Side-chain chemistry at a nanobody interface with FliW

A site built mostly from loops asks a binder to cover nonpolar side chains while also accommodating the charges and exposed backbone groups that lie among them. The site examined here, on the flagellar assembly factor FliW from Paenibacillaceae, posed this problem to a 114-residue nanobody. All structures and effects on binding were predicted by computation rather than measured.

The target sequence was: MMQIHSETYGVLEVKEEQIYSFEPGILGIPEIKQYALLPMQDTPFYVLHSLEDEVSFILLPSHQVVENYSFRIPEEIVDSLELSSPDDVGVMLIVNVQSSELFVNLMAPVLLAPNSHKGCQYIIKDQEFPIRHPLLIQKGGV

The starting nanobody sequence was: DVQLQESGGGLVQAGGSLRLSCAASGSVSSFLLMGWWRQAPGKEREFVARIYVNGQTDLADSVKGRFTISIDSAENTLALQMNRLKPEDTAVYYCFAFDGRQYWGQGTQVTVSS

A model of the two together, with the target as the first chain:
Amino acid sequence: MMQIHSETYGVLEVKEEQIYSFEPGILGIPEIKQYALLPMQDTPFYVLHSLEDEVSFILLPSHQVVENYSFRIPEEIVDSLELSSPDDVGVMLIVNVQSSELFVNLMAPVLLAPNSHKGCQYIIKDQEFPIRHPLLIQKGGV
Amino acid sequence: DVQLQESGGGLVQAGGSLRLSCAASGSVSSFLLMGWWRQAPGKEREFVARIYVNGQTDLADSVKGRFTISIDSAENTLALQMNRLKPEDTAVYYCFAFDGRQYWGQGTQVTVSS
């Protein structure tokens, strides 16, 4: 058990199974390789927080945002994340806030593999999805 | 540090209405969501309603069609309009806000008599 002292979130308790290695890192900040995935109690949100820096993202599981969101994962990503089956990967979406609007980029999911503790941001090229999809949280999960 | 203060609770007969308000010391538009939870004696706290910064709302099934959640930007308050109240709505109602950290109010008592 370790702690992250976040200026944004305060003290965060991190368990080893919550830590993911990103290789390559998230677009725009490839140098950050390790993140903790933390559920935010009493909200539908997760926080993906760097272990060493003040970089973080608000995430939602894709099934809470869109229905019928599917895409092909290339073999190089399957190999990189060490996936054995489709059930081995969690598909998360980064929540963007701008001028009181919430949206997600459906062309750029964050993929998390809990069995290998690896993750990546996958930029979809062979299908077309909205890059600014309005966020409609249907289940109101906590 | 954000402070939340509820008001508008009280005693009302079944079928009546109440409007709860929650004042925030910070701007209500700075939260990703705000909402209301309630706790009846001897029960766990349960979700009632929430509103996201984009205006989207989510309500518990037990209050859909009777309760409405809203933000009043001019007054910088969160509101819960409660109509057709039932005795089972009797509880302490808590204001909740989230911006990455969780903030709770102290609660306001709502009592619905038959």

Residues were numbered sequentially along each chain, without an antibody numbering scheme. Each mutant was made from the running best, initially the starting design, and compared with it.

The first mutant combined G100H and Q102R in CDR3. Gly100 had only grazed the target's Tyr9 and Met40, while Gln102 lay against Gln41 and hydrogen-bonded to its backbone. The pair ranked better and became the running best. His100 packed against target Thr8, Tyr9 and Ile58, and Arg102 hydrogen-bonded to Gln41 and formed a salt bridge with Asp42. Filling the space beside a glycine and pairing with an acid could both have helped, but their contributions were not separated.

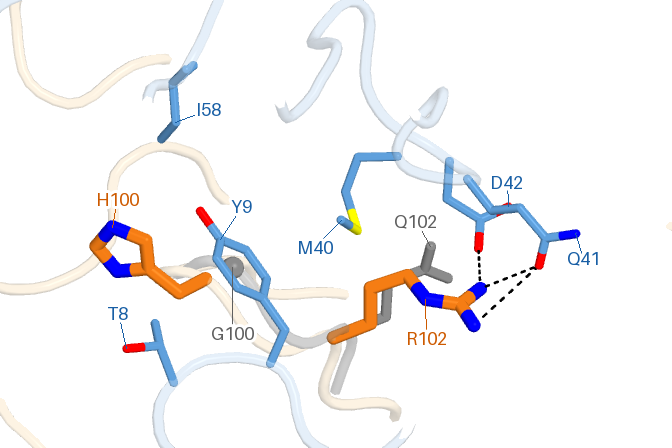
Q102R and G100H, with old side chains in gray, new ones in orange, and target Thr8, Tyr9, Met40, Gln41, Asp42 and Ile58 in blue. Only one of the repeated predictions is pictured each time, with dashes for its possible hydrogen bonds; the text goes by what most predictions agree on, which may be fewer bonds.

V53A shortened a CDR2 side chain resting on target Ser100 and Leu102, and R102K exchanged the partner of Gln41 and Asp42 for another cation. This mutant ranked far worse, and no reliable binding geometry emerged. Alanine offers less nonpolar surface and lysine lacks arginine's broad, planar hydrogen-bonding group, so either change could have been responsible.

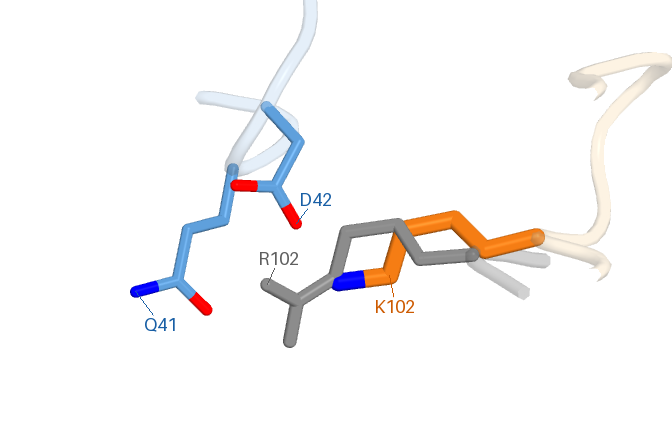
R102K beside target Gln41 and Asp42.

R50H altered a CDR2 arginine in marginal contact with target Asp42, Pro44, Gly141 and Val142. The change was predicted to stabilize the complex and was kept. His50 hydrogen-bonded to the backbone of Asp42, and the binder's Leu32 gained contact with target Leu102. A compact polar ring probably fitted this space more easily than a long, poorly engaged cation.

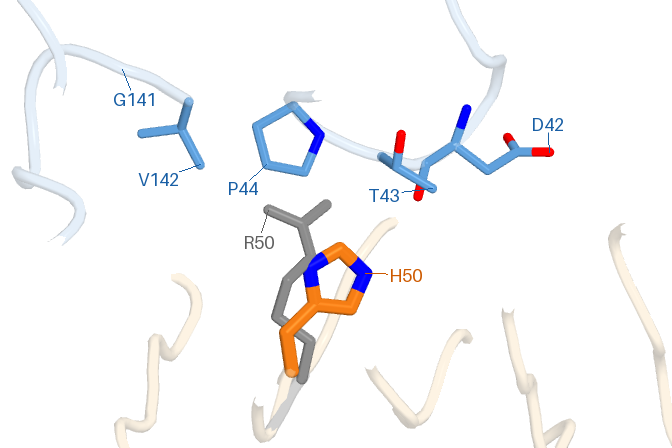
R50H among target Asp42, Thr43, Pro44, Gly141 and Val142.

R102G removed the side chain that hydrogen-bonded to target Gln41 and paired with Asp42. A large destabilization was predicted, and the nanobody could no longer be placed with confidence. Because the change stood alone, it showed that this design depended on Arg102, probably for those polar contacts, although glycine may also have loosened CDR3.

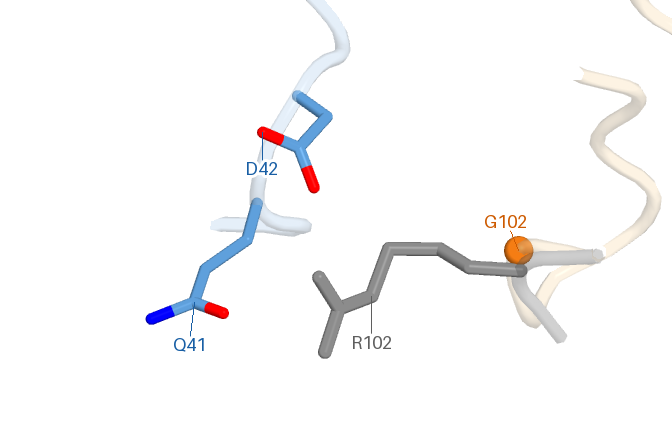
R102G superimposed on the earlier design's pose, with target Gln41 and Asp42.

The next mutant paired D58K in CDR2 with H100Y in CDR3. Asp58 had no persistent target contact, and His100 at this stage lay against target Thr8 and Tyr9. The mutant ranked better, and both changes were carried forward. Lys58 hydrogen-bonded to the backbone of target Gly140 and Gly141 and touched Val142, while Tyr100 covered Thr8, Tyr9 and Ile58. Framework residues Trp37 and Phe47 also gained contact with Val142, and binder Leu32 traded target Leu102 for Val97. A close approach of like charges, binder Lys64 and target Lys139, disappeared. The benefit may have come from securing the target's C-terminal tail, from the larger ring, or from both.

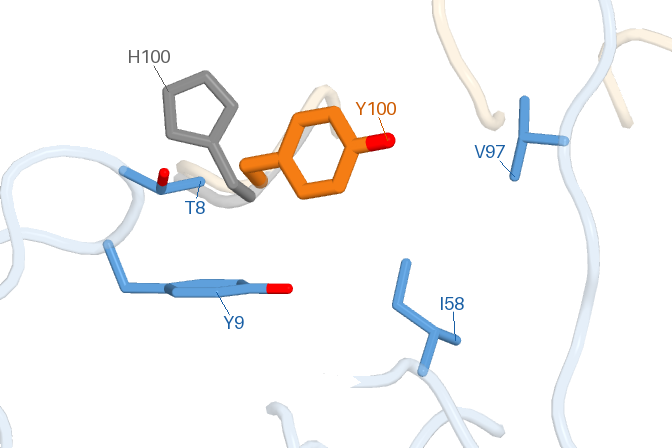
H100Y with target Thr8, Tyr9, Ile58 and Val97.

L32D changed a CDR1 leucine lying on target Phe45 and Val97, and R102Y replaced the arginine at Gln41 and Asp42. Together they ranked far worse, leaving the binding mode unresolved. A carboxylate would be costly to bury against nonpolar groups, and tyrosine cannot form a salt bridge, so both changes were plausible liabilities.

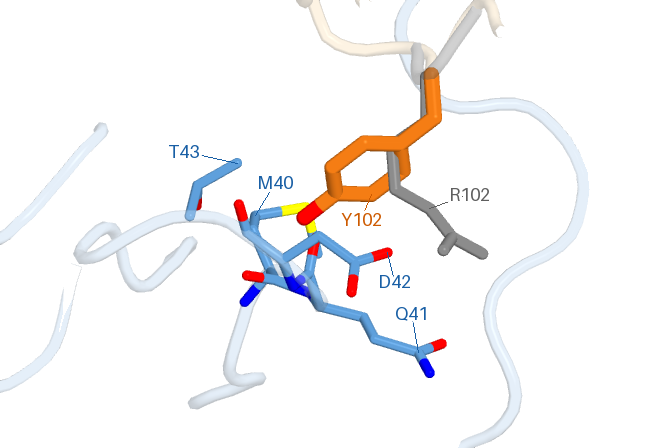
R102Y overlaid on the earlier design's pose, with target Met40, Gln41, Asp42 and Thr43.

Y52N and N54L came together in CDR2. Tyr52 had packed against target Pro44, Phe45 and Ile137 and hydrogen-bonded to the Val142 backbone, while Asn54 touched Leu102 and bonded to the Leu135 backbone. The pair was predicted to destabilize the complex greatly. The nanobody adopted a different pose, with Asn52 on target Met40 and Leu54 on Thr43, Phe45 and Ile137. This suggested that the original ring, the amide or both had held CDR2 in register.

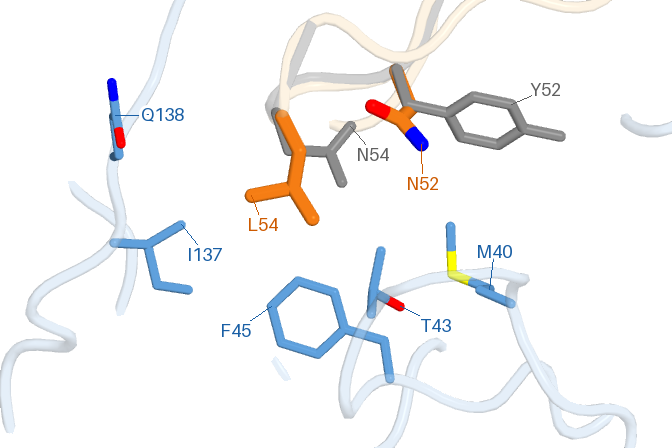
N54L and Y52N, with the old binder overlaid on the new pose, near target Met40, Thr43, Phe45, Ile137 and Gln138.

F98Y and Y100F in effect moved a hydroxyl from one CDR3 ring to another. Phe98 had contacted target Met40, Thr43 and Phe45, and Tyr100 had covered Thr8, Tyr9 and Ile58. The result ranked far worse and gave no dependable pose. A buried hydroxyl at position 98 might have been unfavorable, or the one at position 100 useful, but the contacts did not settle the matter.

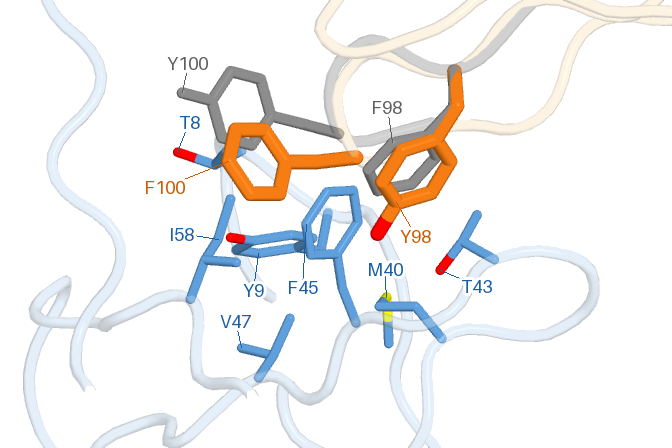
Y100F and F98Y on the earlier design's pose, with target Thr8, Tyr9, Met40, Thr43, Phe45, Val47 and Ile58.

Y52F removed the hydroxyl from the tyrosine that lay on target Pro44, Phe45 and Ile137 and bonded to the Val142 backbone. Alongside it, V53L enlarged the residue on target Ser100 and Leu102. Predicted to stabilize the complex, this mutant became the running best. Both residues kept their packing partners, and the lost hydrogen bond was evidently dispensable in this combination. Leucine may have fitted more snugly, although no new contact explained the gain.

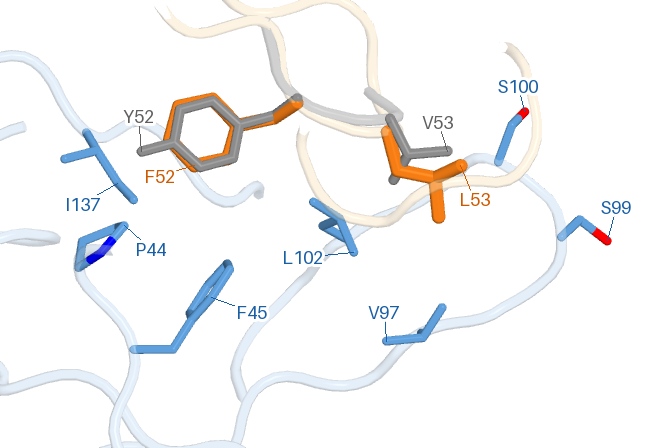
Y52F and V53L with target Pro44, Phe45, Val97, Ser99, Ser100, Leu102 and Ile137.

Y100R put a flexible cation in place of the ring on target Thr8, Tyr9 and Ile58. It ranked far worse. The pose shifted, leaving Arg100 only brushing target Asn96. Binder Leu33 lost its contact with Thr43, and binder Lys58 and Arg101 lost their hydrogen bonds to the backbone of Gly140 and Glu7, respectively. The ring thus appeared to help position distant parts of the interface.

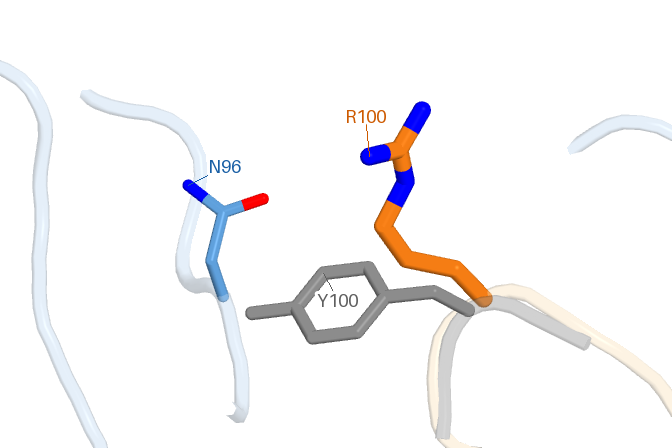
Y100R near target Asn96, with the old binder overlaid on the new pose.

Y100N offered the same target patch a small, neutral amide in place of tyrosine. The predicted destabilization was large, and no trustworthy pose was found. Asparagine was probably too short and polar to cover the patch, which implied that avoiding a charge here was not enough.

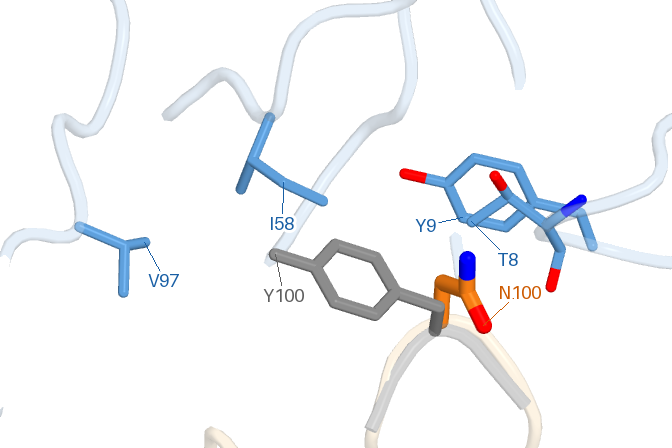
Y100N on the earlier design's pose, with target Thr8, Tyr9, Ile58 and Val97.

N54F replaced the amide that touched target Leu102 and bonded to the Leu135 backbone, while R102N replaced the binder's arginine at Gln41 and Asp42. The combination ranked far worse. In a different pose, Phe54 lay on target Phe45 and Ile137, and Asn102 scarcely reached Glu7 and Thr8. As with leucine earlier, a nonpolar residue at position 54 may have favored a competing arrangement, though losing the arginine could have sufficed.

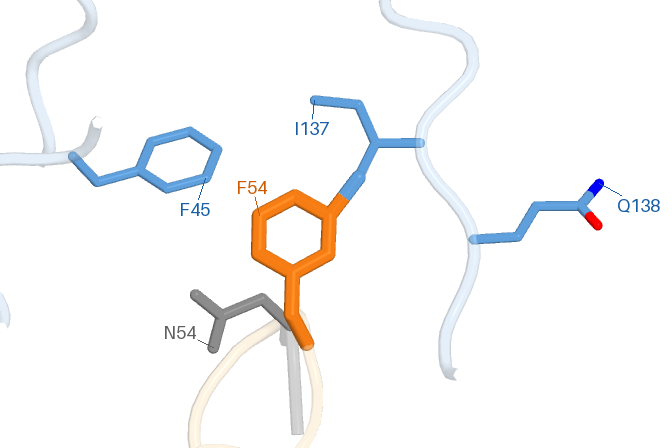
N54F near target Phe45, Ile137 and Gln138, with the old binder overlaid on the new pose.

F96Y added a hydroxyl to the CDR3 ring on target Asp42 and Thr43, and Y100I placed a branched aliphatic group where tyrosine had met Thr8, Tyr9 and Ile58. These changes were predicted to destabilize the complex severely, and its geometry became uncertain. Isoleucine may have been a poor substitute for a flat ring, but crowding at position 96 was also possible.

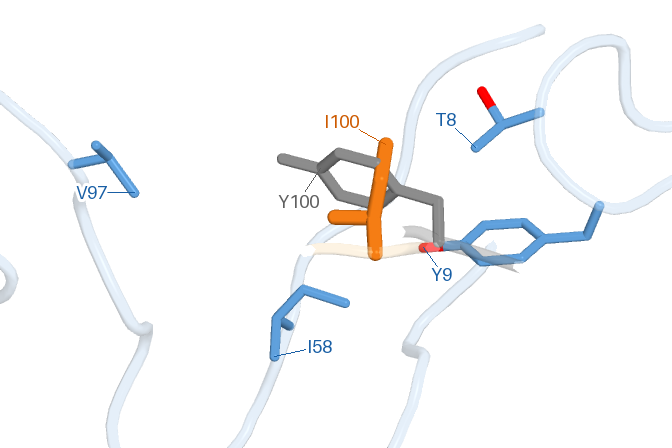
Y100I with target Thr8, Tyr9, Ile58 and Val97.

H50R restored the starting residue where histidine now rested on target Val142, and R102G removed the side chain engaging Gln41 and Asp42. The mutant ranked far worse, with no convincing placement on the target. Since R102G alone had done the same in an earlier design, this revealed little about position 50.

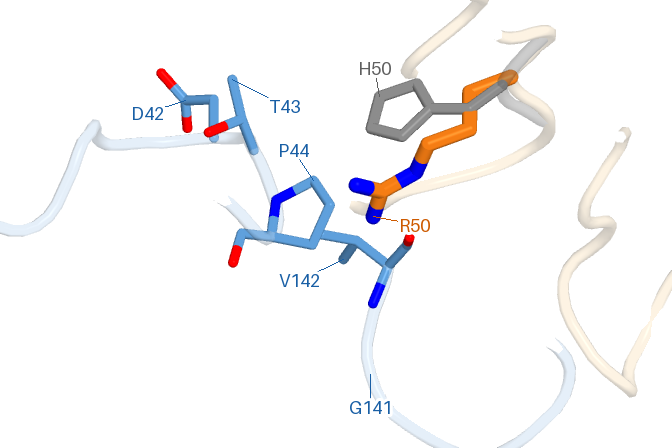
H50R on the earlier design's pose, with target Asp42, Thr43, Pro44, Gly141 and Val142.

L33I moved the branch point of a CDR1 side chain on target Thr43 and Phe45, and R102S put a short alcohol in place of the partner of Gln41 and Asp42. The complex was predicted to be much less stable and had no well-defined pose. Loss of the salt bridge was again a likely cause, so tolerance for isoleucine at position 33 remained unknown.

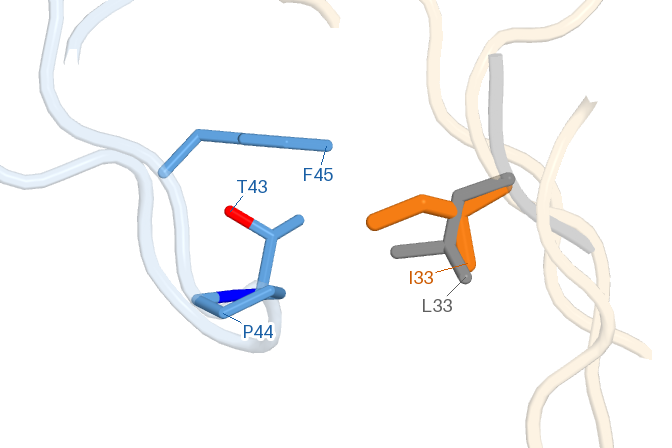
L33I on the earlier design's pose, with target Thr43, Pro44 and Phe45.

Q56R and R101M changed residues in CDR2 and CDR3. Gln56 had hydrogen-bonded to the backbone of target Leu135 and Ile137 and touched Leu136, while Arg101 bonded to the backbone of Glu7 and Thr8 and lay against Tyr9. This mutant ranked far worse and could not be positioned reliably. Methionine cannot donate side-chain hydrogen bonds, and arginine cannot accept them as glutamine does, so either attachment may have failed.

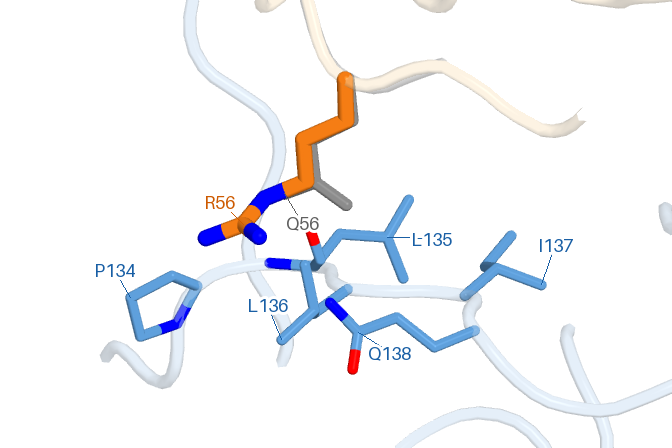
Q56R on the earlier design's pose, with target Pro134, Leu135, Leu136, Ile137 and Gln138.

Q56V substituted a small nonpolar group for the amide running along target Leu135, Leu136 and Ile137. On its own it was predicted to destabilize the complex greatly. Val56 touched Ile137 without the backbone hydrogen bonds. Binder Phe52 gained contact with target Leu102 and Leu135, but binder Trp37, Phe47 and His50 all lost Val142. Glutamine therefore seemed to pin the segment leading into the target's tail, a role that extra packing did not replace.

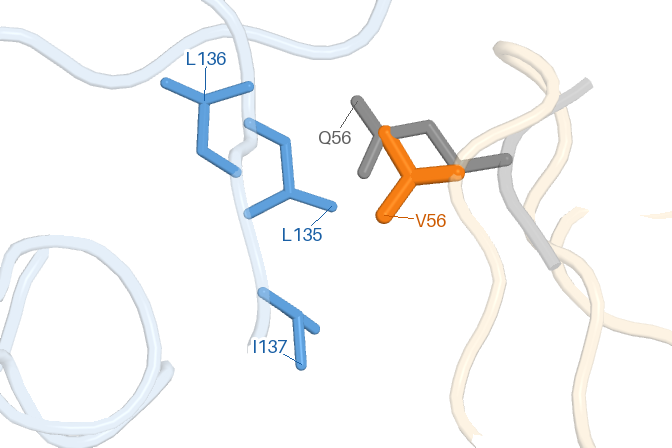
Q56V with target Leu135, Leu136 and Ile137.

The best design overall carried R50H, Y52F, V53L, D58K, G100Y and Q102R. It ranked far better than the start, and its interface was predicted with confidence.

Its sequence was: DVQLQESGGGLVQAGGSLRLSCAASGSVSSFLLMGWWRQAPGKEREFVAHIFLNGQTKLADSVKGRFTISIDSAENTLALQMNRLKPEDTAVYYCFAFDYRRYWGQGTQVTVSS

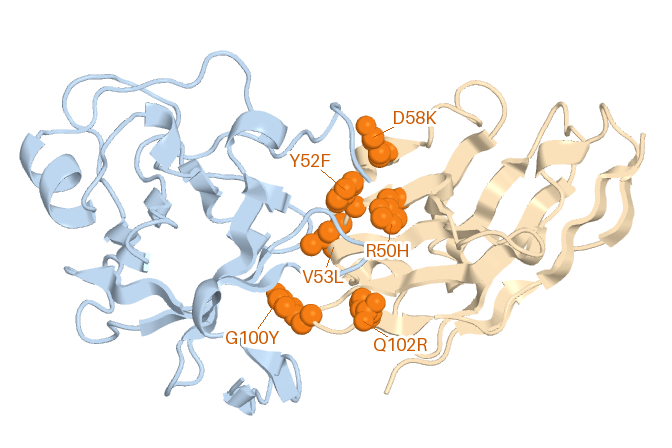
The whole final complex, with the target in pale blue, the binder in pale orange, and side chains that differ from the start as orange spheres.

The predictions favored a nonpolar center flanked by specific polar contacts. Binder Leu33, Phe52, Phe96 and Phe98 covered the target loop from Met40 to Phe45, while Leu32 and Leu53 met target Val97 and Leu102, respectively. Single changes gave the clearest support to Tyr100 as a ring over target Thr8, Tyr9 and Ile58, to Arg102 as the partner of Gln41 and Asp42, to Gln56 as an amide along the Leu135 and Ile137 backbone, and to histidine over arginine at position 50. Binder Asn54, Lys58 and Arg101 supplied further hydrogen bonds to the target backbone, although they were only ever changed in pairs with other residues.

The predictions disfavored replacing the binder's Tyr100 with a cation or a small amide, removing the side chain of Arg102, and trading the hydrogen bonds of Gln56 for nonpolar contact. With less certainty, because the changes came in pairs, they also argued against an acid at position 32, nonpolar residues at 54, added hydroxyls at 96 and 98, and even lysine in place of arginine at 102.